# Nanobody substitutions against a *Telmatocola sphagniphila* sigma-70 region 2 protein

The target was the RNA polymerase sigma-70 region 2 domain-containing protein from *Telmatocola sphagniphila*.

Target sequence: MLIPMTVPVSIPVLSLEARQQAFVTILPLLETKARFALRDLASPHDREDAVAEVVALAWEHFRQSRPLPASRFIQQIPLFIATVRQRLSSCPV

Starting nanobody, numbered sequentially along the chain: QVQLVESGGGLVQAGDSLTLSCAASGRTFFLSSRGWFRQHPGKEREFVASILWIIGLTYYADSVKGRFTISRDDVKNMVYLQMNSLKPEDTAVYYCAASPSFRELLSPGNADYWGQGTQVTVSS

This is the structural model for those sequences.
């Protein structure tokens, strides 16, 4: 077995579509982590909105000018969740 | 209570263009995938185009690639289908559809919300 495998470095995709495709690869993990972390919200609608907010925040960071490799970006997921939880705590009663 | 309302259907000639619009109302932020399906007379609904709302990634049925373009307006909460180079075989009732799932909306079984439909008729 002598097939060399070129390990791809993080290849920042130049087009919007390529960045979208790259983000889709991490989306299942992001969704799973967000749903688990936000399971304590009482309202199912509030949980769905909060999960969507985490995904929106993560996408905004992912598409900025210097994308990180997926493995490094995944380490930021807890920060995105914490940010959304902070926003929920700041909402008026 | 989510409602989807299509508009822009009508009768056109082969080769013409037409834009369909879908207005979403109610609690809609969680509708993470949205798209268009169509139903030919006597047939099941078939996929036309969809978009993952938050990230903007689009998908198309092979029969419409290069002719149809799905787009969104986040401010107006609208999804559009620009249909160019229309053919008689594009004649169908077009439905707007949506799902809270982040999966690609590629089959009718993955849609949770439907509009009432708008007729598009393309004469030769």

All structures were computer models, and all binding outcomes were predictions drawn from them, not measurements.

## The helical face around target Val55 and Trp59

The first candidate, Phe29Trp/Gly56Phe/Phe102Gly, was predicted to weaken binding relative to the starting nanobody, which remained the parent. In CDR3, Phe102 had packed against target Leu27, Glu31, Val51, Ala52 and Val55, whereas glycine offered only a backbone hydrogen bond to Glu31. Uncovering that largely nonpolar patch was a likely cost, though the binder's Trp29 also shifted its packing and Phe56 lost a backbone bond to target Gln20.

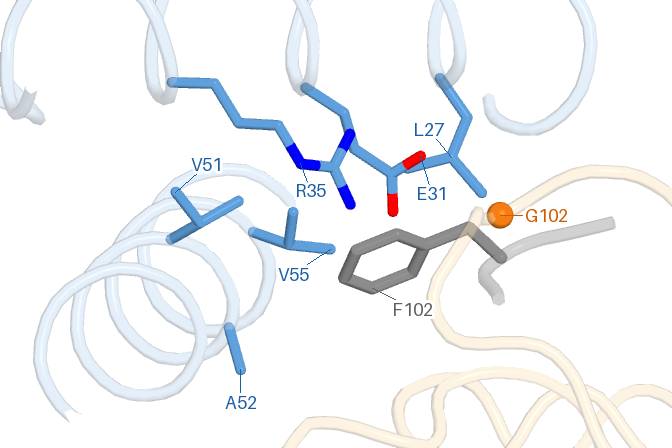
Phe102Gly beside target Leu27, Glu31, Val51, Ala52 and Val55, with the old side chain gray, the new one orange and target residues blue. Dashes in these pictures mark polar contacts in a single prediction; the text goes by what most predictions agree on, which may be fewer bonds.

Leu52Trp/Ile54Thr, both in CDR2, was expected to reduce affinity. Tryptophan rested on target Val24 and Leu27, where leucine had only grazed Val24. The smaller, polar threonine kept target Ala56 and Trp59 but let go of Ala52 and Val55, a loss that may have outweighed the added packing.

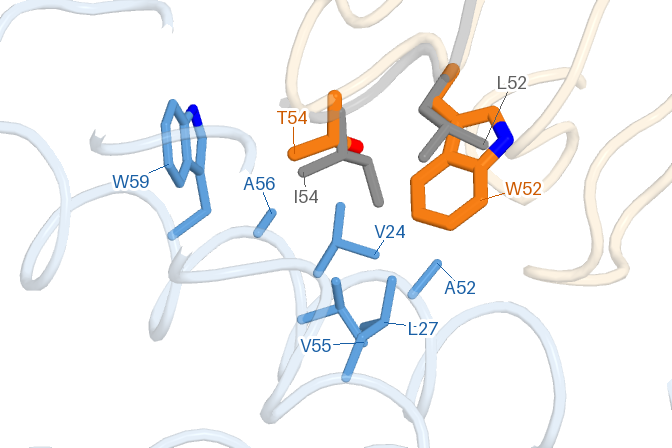
Leu52Trp/Ile54Thr with target Val24, Leu27, Ala52, Val55, Ala56 and Trp59.

Ile54Tyr/Ile55Trp/Leu57Gln was predicted to destabilize the complex severely, and no reliable binding geometry emerged. In the parent, Ile55 lay against target Phe23 and Trp59 and hydrogen-bonded through its backbone to Gln20, while Leu57 covered target Gln20 and Gln21. Replacing neighboring isoleucines with large aromatics may have crowded this surface.

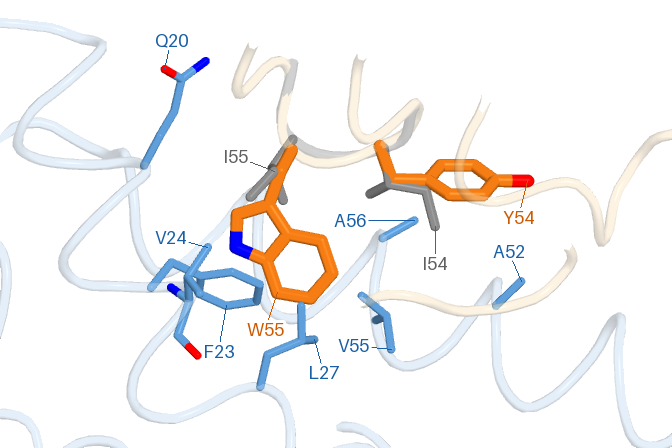
Ile54Tyr and Ile55Trp overlaid on the parent's pose, near target Gln20, Phe23, Ala52, Val55 and Ala56.

A large reduction in affinity was also expected for Ile55Val/Leu57Gly/Pro100Leu, which could not be placed on the target with confidence. It trimmed the CDR2 side chains facing target Gln20, Phe23 and Trp59 and removed a CDR3 proline near target Glu48. Both the new glycine and the lost proline could have loosened their loops.

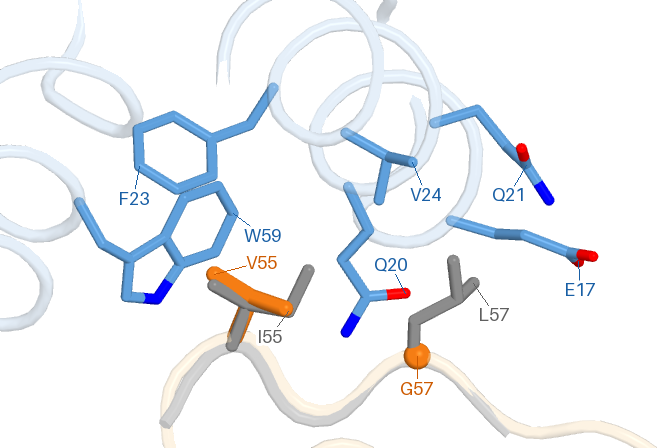
Ile55Val and Leu57Gly overlaid on the parent's pose, near target Gln20, Gln21, Phe23 and Trp59.

## CDR1 and CDR2 along the Asp49–Trp59 helix

Phe29Leu/Phe30Gly/Leu52Ile left predicted binding about unchanged and was not kept. In CDR1, Gly30 exchanged phenylalanine's packing on target Glu48 for a backbone hydrogen bond to Asp49, and Leu29 moved from target Ala52 toward Asp49. The binder's Ile52 reached target Leu27, and its Pro100 backbone bonded to target Arg35. These gains apparently balanced the lost aromatic packing.

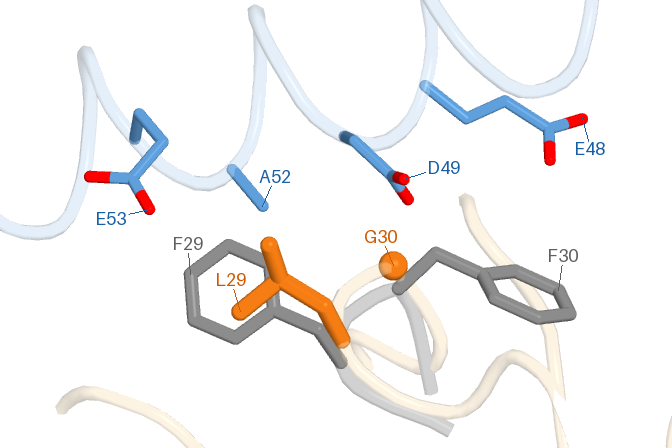
Phe29Leu and Phe30Gly beside target Glu48, Asp49, Ala52 and Glu53.

With Phe29Met/Leu52Ile/Ile55Asn, binding was predicted to weaken sharply, and the pose became uncertain. Leu52Ile had just appeared in a neutral candidate, and methionine kept position 29 hydrophobic. Suspicion therefore fell on the asparagine, whose polar amide seemed a poor partner for the rings of target Phe23 and Trp59.

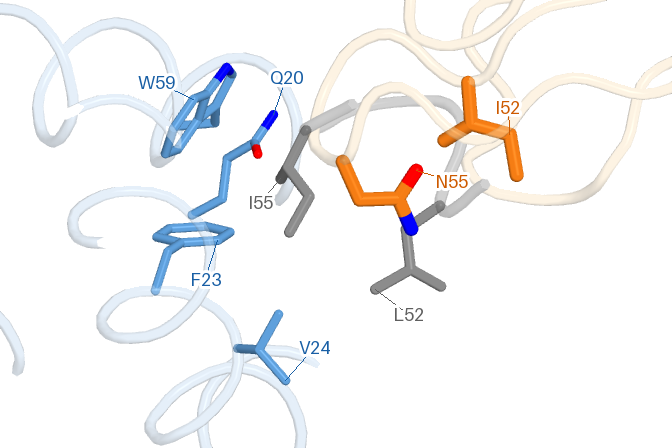
Leu52Ile and Ile55Asn with target Gln20, Phe23, Val24 and Trp59.

Phe29Leu/Phe30Gly/Ile54Val was expected to leave affinity much as it was, so the parent stayed. Gly30 again bonded to target Asp49, while the shorter Val54 retained only target Ala56 from isoleucine's footprint. In this combination, a smaller branched hydrophobe at position 54 was tolerated.

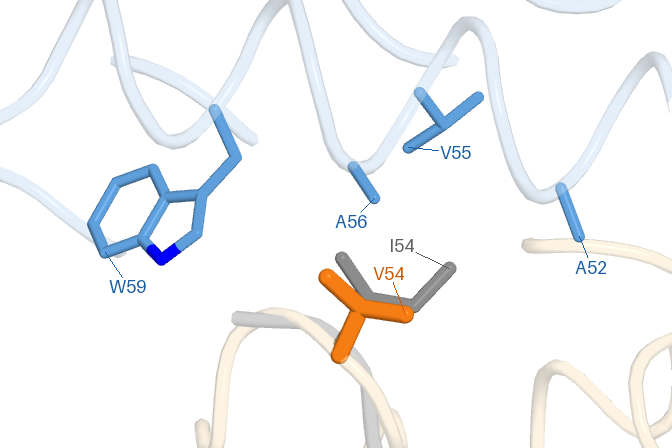
Ile54Val facing target Ala52, Val55, Ala56 and Trp59.

The CDR2 pair Ile54Leu/Tyr59Phe was predicted to destabilize the complex. Leucine kept target Ala52, Val55 and Ala56 but missed Trp59, and the binder's Phe59 lost tyrosine's faint contact with target Val24. Valine had given up more packing without a net penalty, so contacts alone did not explain this result. Leucine's different branching or the missing hydroxyl may have mattered.

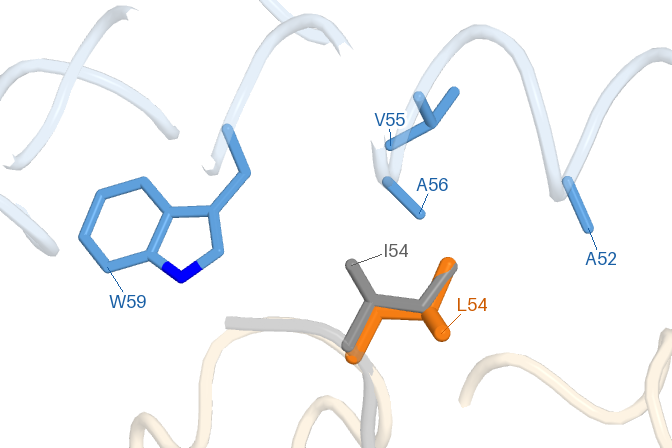
Ile54Leu facing target Ala52, Val55, Ala56 and Trp59.

## Target Glu31 and the Gln20–Leu27 stretch

Phe30Gly/Ser101His was predicted to strengthen binding and became the parent. Ser101 in CDR3 had made no lasting contact, but the longer histidine hydrogen-bonded to target Glu31, whose carboxylate is a good acceptor. Gly30 bonded to target Asp49, and the Pro100 backbone to target Arg35. Earlier Gly30 candidates had been neutral, which pointed toward histidine, although they had carried other substitutions too.

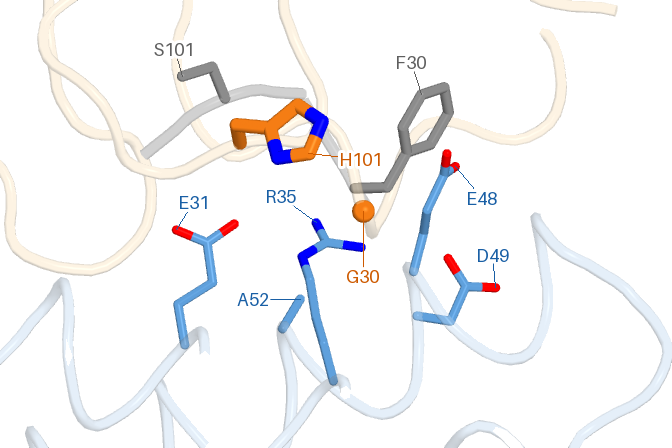
Phe30Gly/Ser101His with target Glu31, Arg35, Glu48 and Asp49.

Against this parent, Leu52Ile/Leu57Ala/Glu104Leu was expected to reduce affinity. Ile52 packed on target Leu27, but Ala57 kept only target Gln20, losing Gln21, and Leu104 in CDR3 found no steady partner. Farther away, Gly30 lost its bond to target Asp49 and Phe29 left target Ala52, so a small shift of the whole binder may have contributed.

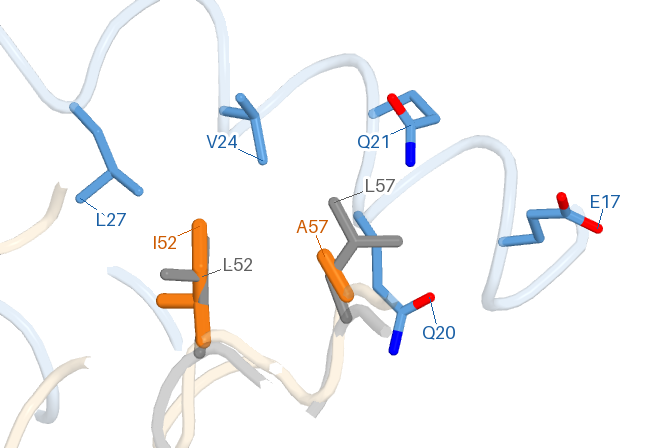
Leu52Ile and Leu57Ala beside target Gln20, Gln21, Val24 and Leu27.

Phe29Tyr/Ile55Trp was predicted to weaken binding greatly and yielded no dependable pose. Tyrosine added a hydroxyl to a ring that had lain on target Asp49, Ala52 and Glu53. Tryptophan at position 55 had now accompanied a lost pose twice, suggesting too little room beside target Phe23 and Trp59.

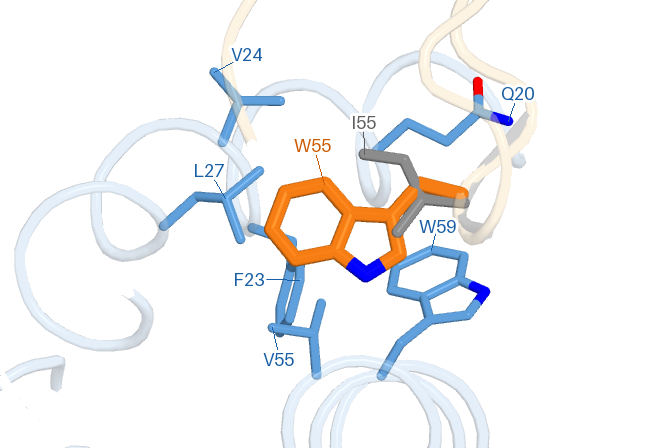
Ile55Trp overlaid on the parent's pose, near target Gln20, Phe23, Val55 and Trp59.

Leu52Ile/Glu104Leu/Leu105Lys was predicted to stabilize the complex and was carried forward. The contacts offered little explanation: Ile52 only brushed target Val24 and Leu27, neither CDR3 substitution touched the target consistently, and the binder's Leu57 slid from target Gln21 to Val24. Since the first two substitutions had also appeared in a less favorable candidate, the difference lay in adding Lys105, retaining Leu57, or both.

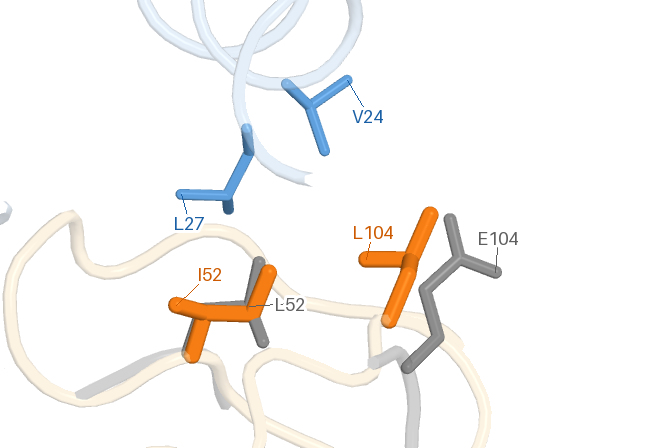
Leu52Ile and Glu104Leu near target Val24 and Leu27.

For Ile52Arg/Ile54Arg/Leu57Val, affinity was expected to fall steeply, and the model settled on no convincing pose. The parent's Ile52 sat near target Val24 and Leu27, and its Ile54 on target Ala52, Ala56 and Trp59. Long, charged arginines probably suited these nonpolar surfaces poorly, though shortening Leu57 could also have contributed.

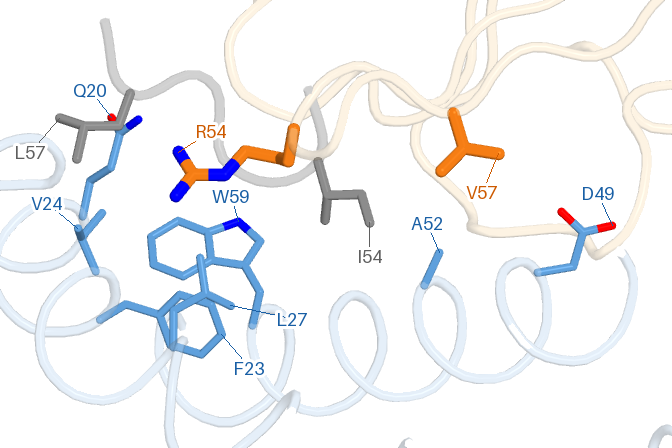
Ile54Arg and Leu57Val with target Gln20, Phe23, Val24, Ala52 and Trp59.

## The Gln20 and Glu48 sides of the interface

Arg27Lys/Ser32Ile/Ile55Phe was predicted to destabilize the complex heavily, again without a trustworthy pose. In CDR1, Arg27 had formed salt bridges with target Asp46 and Asp49, and Ser32 had skimmed target Ala52. Lysine preserved the charge, but the other substitutions added bulk, including another aromatic at position 55, so crowding was a plausible cause.

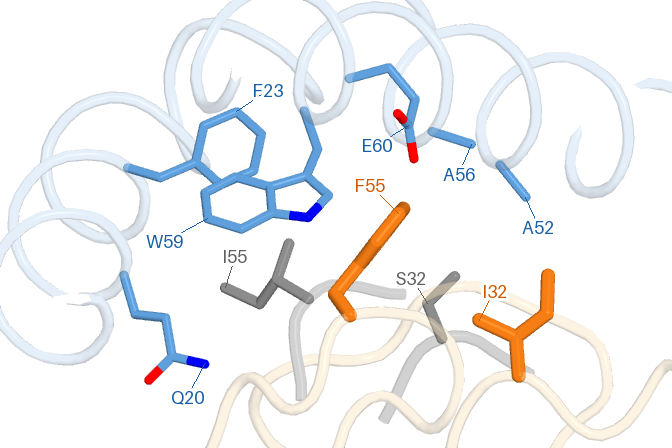
Ser32Ile and Ile55Phe with target Gln20, Phe23, Ala52, Ala56 and Trp59.

Leu57Ala/Asn110Asp/Tyr113Leu was expected to enhance affinity and became the next parent. Ala57 kept target Gln20 but released Val24, and neither Asp110 nor Leu113 in CDR3 made steady contact. Elsewhere, Phe29 gained packing on target His45 and Glu48 and His101 on target Glu31, while the binder's Arg27 lost its salt bridge to target Asp46. The benefit may have come from this resettling; Leu57Ala, seen earlier in a less favorable candidate, could not be credited alone.

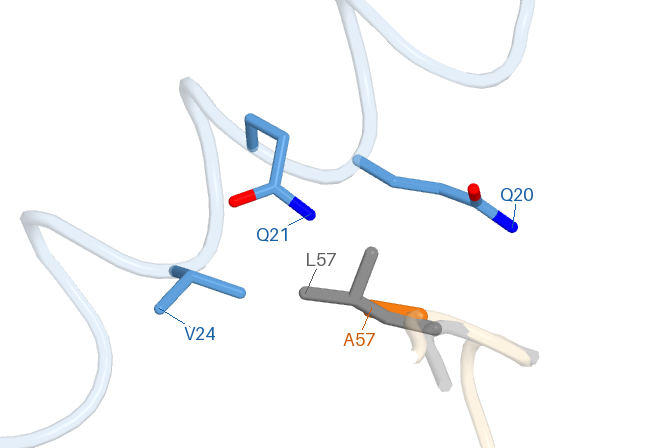
Leu57Ala beside target Gln20, Gln21 and Val24.

Ile54Val/Ile55Val/Phe102Tyr made no appreciable difference to predicted binding and was not adopted. Val54 held target Val55 and Ala56, and the binder's Val55 preserved the contacts with target Gln20, Phe23 and Trp59. Tyr102 still covered target Leu27, Glu31 and Val55, though not Val51 or Ala52. This tolerance suggested that the earlier loss with Ile55Val owed more to the accompanying Leu57Gly or Pro100Leu.

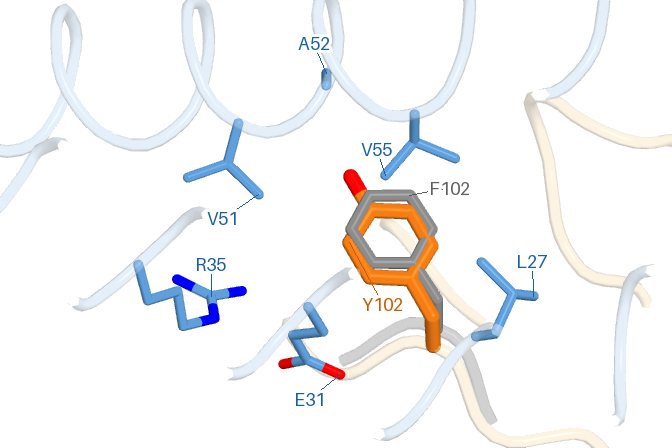
Phe102Tyr among target Leu27, Glu31, Val51, Ala52 and Val55.

Binding was predicted to weaken substantially with Ala57Ser/Pro100Glu. Glu100 kept the backbone bond to target Arg35 but brought a negative charge close to target Glu48, probably causing repulsion while also giving up proline's rigidity. Ser57 made only glancing contact with target Gln20 and Val24, and Phe29 left target His45 and Glu48. Salt bridges regained by the binder's Arg27 did not compensate.

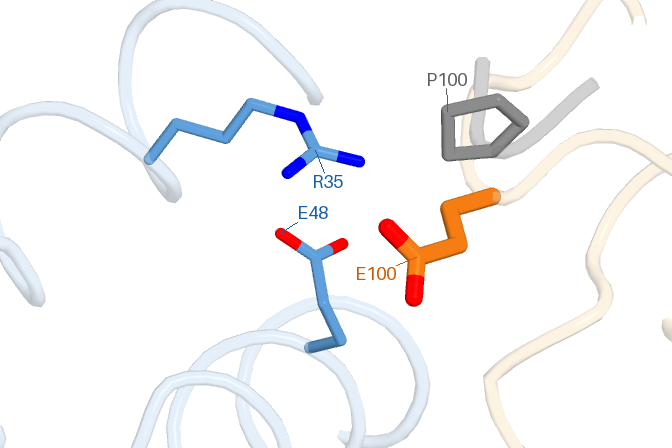
Pro100Glu beside target Arg35 and Glu48.

Gly56Arg/Thr58Glu was expected neither to enhance nor to reduce affinity, and the parent was retained. Like glycine, Arg56 scarcely touched target Gln20, while Glu58 lost threonine's slight contact with target Gln21. These CDR2 positions appeared peripheral enough to accept charged side chains.

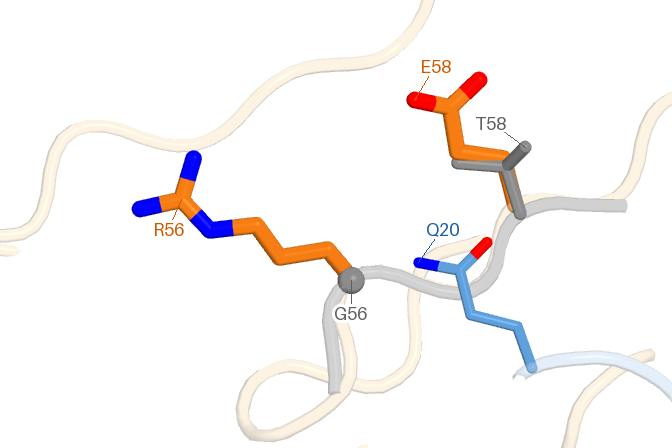
Gly56Arg/Thr58Glu near target Gln20.

## What the target wants from a binder

The best design carried Phe30Gly/Leu52Ile/Leu57Ala/Ser101His/Glu104Leu/Leu105Lys/Asn110Asp/Tyr113Leu. It had a confidently modeled interface and was predicted to bind far more strongly than the starting nanobody.

Final sequence: QVQLVESGGGLVQAGDSLTLSCAASGRTFGLSSRGWFRQHPGKEREFVASIIWIIGATYYADSVKGRFTISRDDVKNMVYLQMNSLKPEDTAVYYCAASPHFRLKLSPGDADLWGQGTQVTVSS

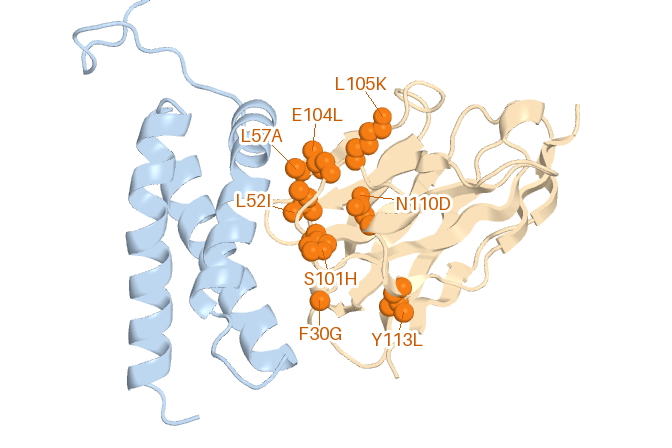
The final complex, with the target pale blue, the binder pale orange and side chains that differ from the start as orange spheres.

The predictions favored a compact hydrophobic core. Binder positions 54 and 55 suited isoleucine or valine, the former against target Ala52, Val55 and Ala56 and the latter against Phe23 and Trp59, with a backbone bond to Gln20. Position 102 suited phenylalanine or tyrosine over target Leu27, Glu31 and Val55. In the final model, the binder's Ile52 and Leu104 added packing on target Leu27 and Val24, respectively, and Ala57 on Gln20.

Around that core, the predictions favored a hydrogen-bonding histidine at 101 for target Glu31, proline at 100 with its backbone bonded to target Arg35, and phenylalanine at 29 against target His45 and Glu48. Position 30 did not need its ring.

They disfavored candidates with aromatic or polar residues at 54 or 55, arginines on the nonpolar face, glycine at 102, or an acidic side chain at 100 beside target Glu48. Because every candidate combined substitutions, these preferences remained inferences about individual positions.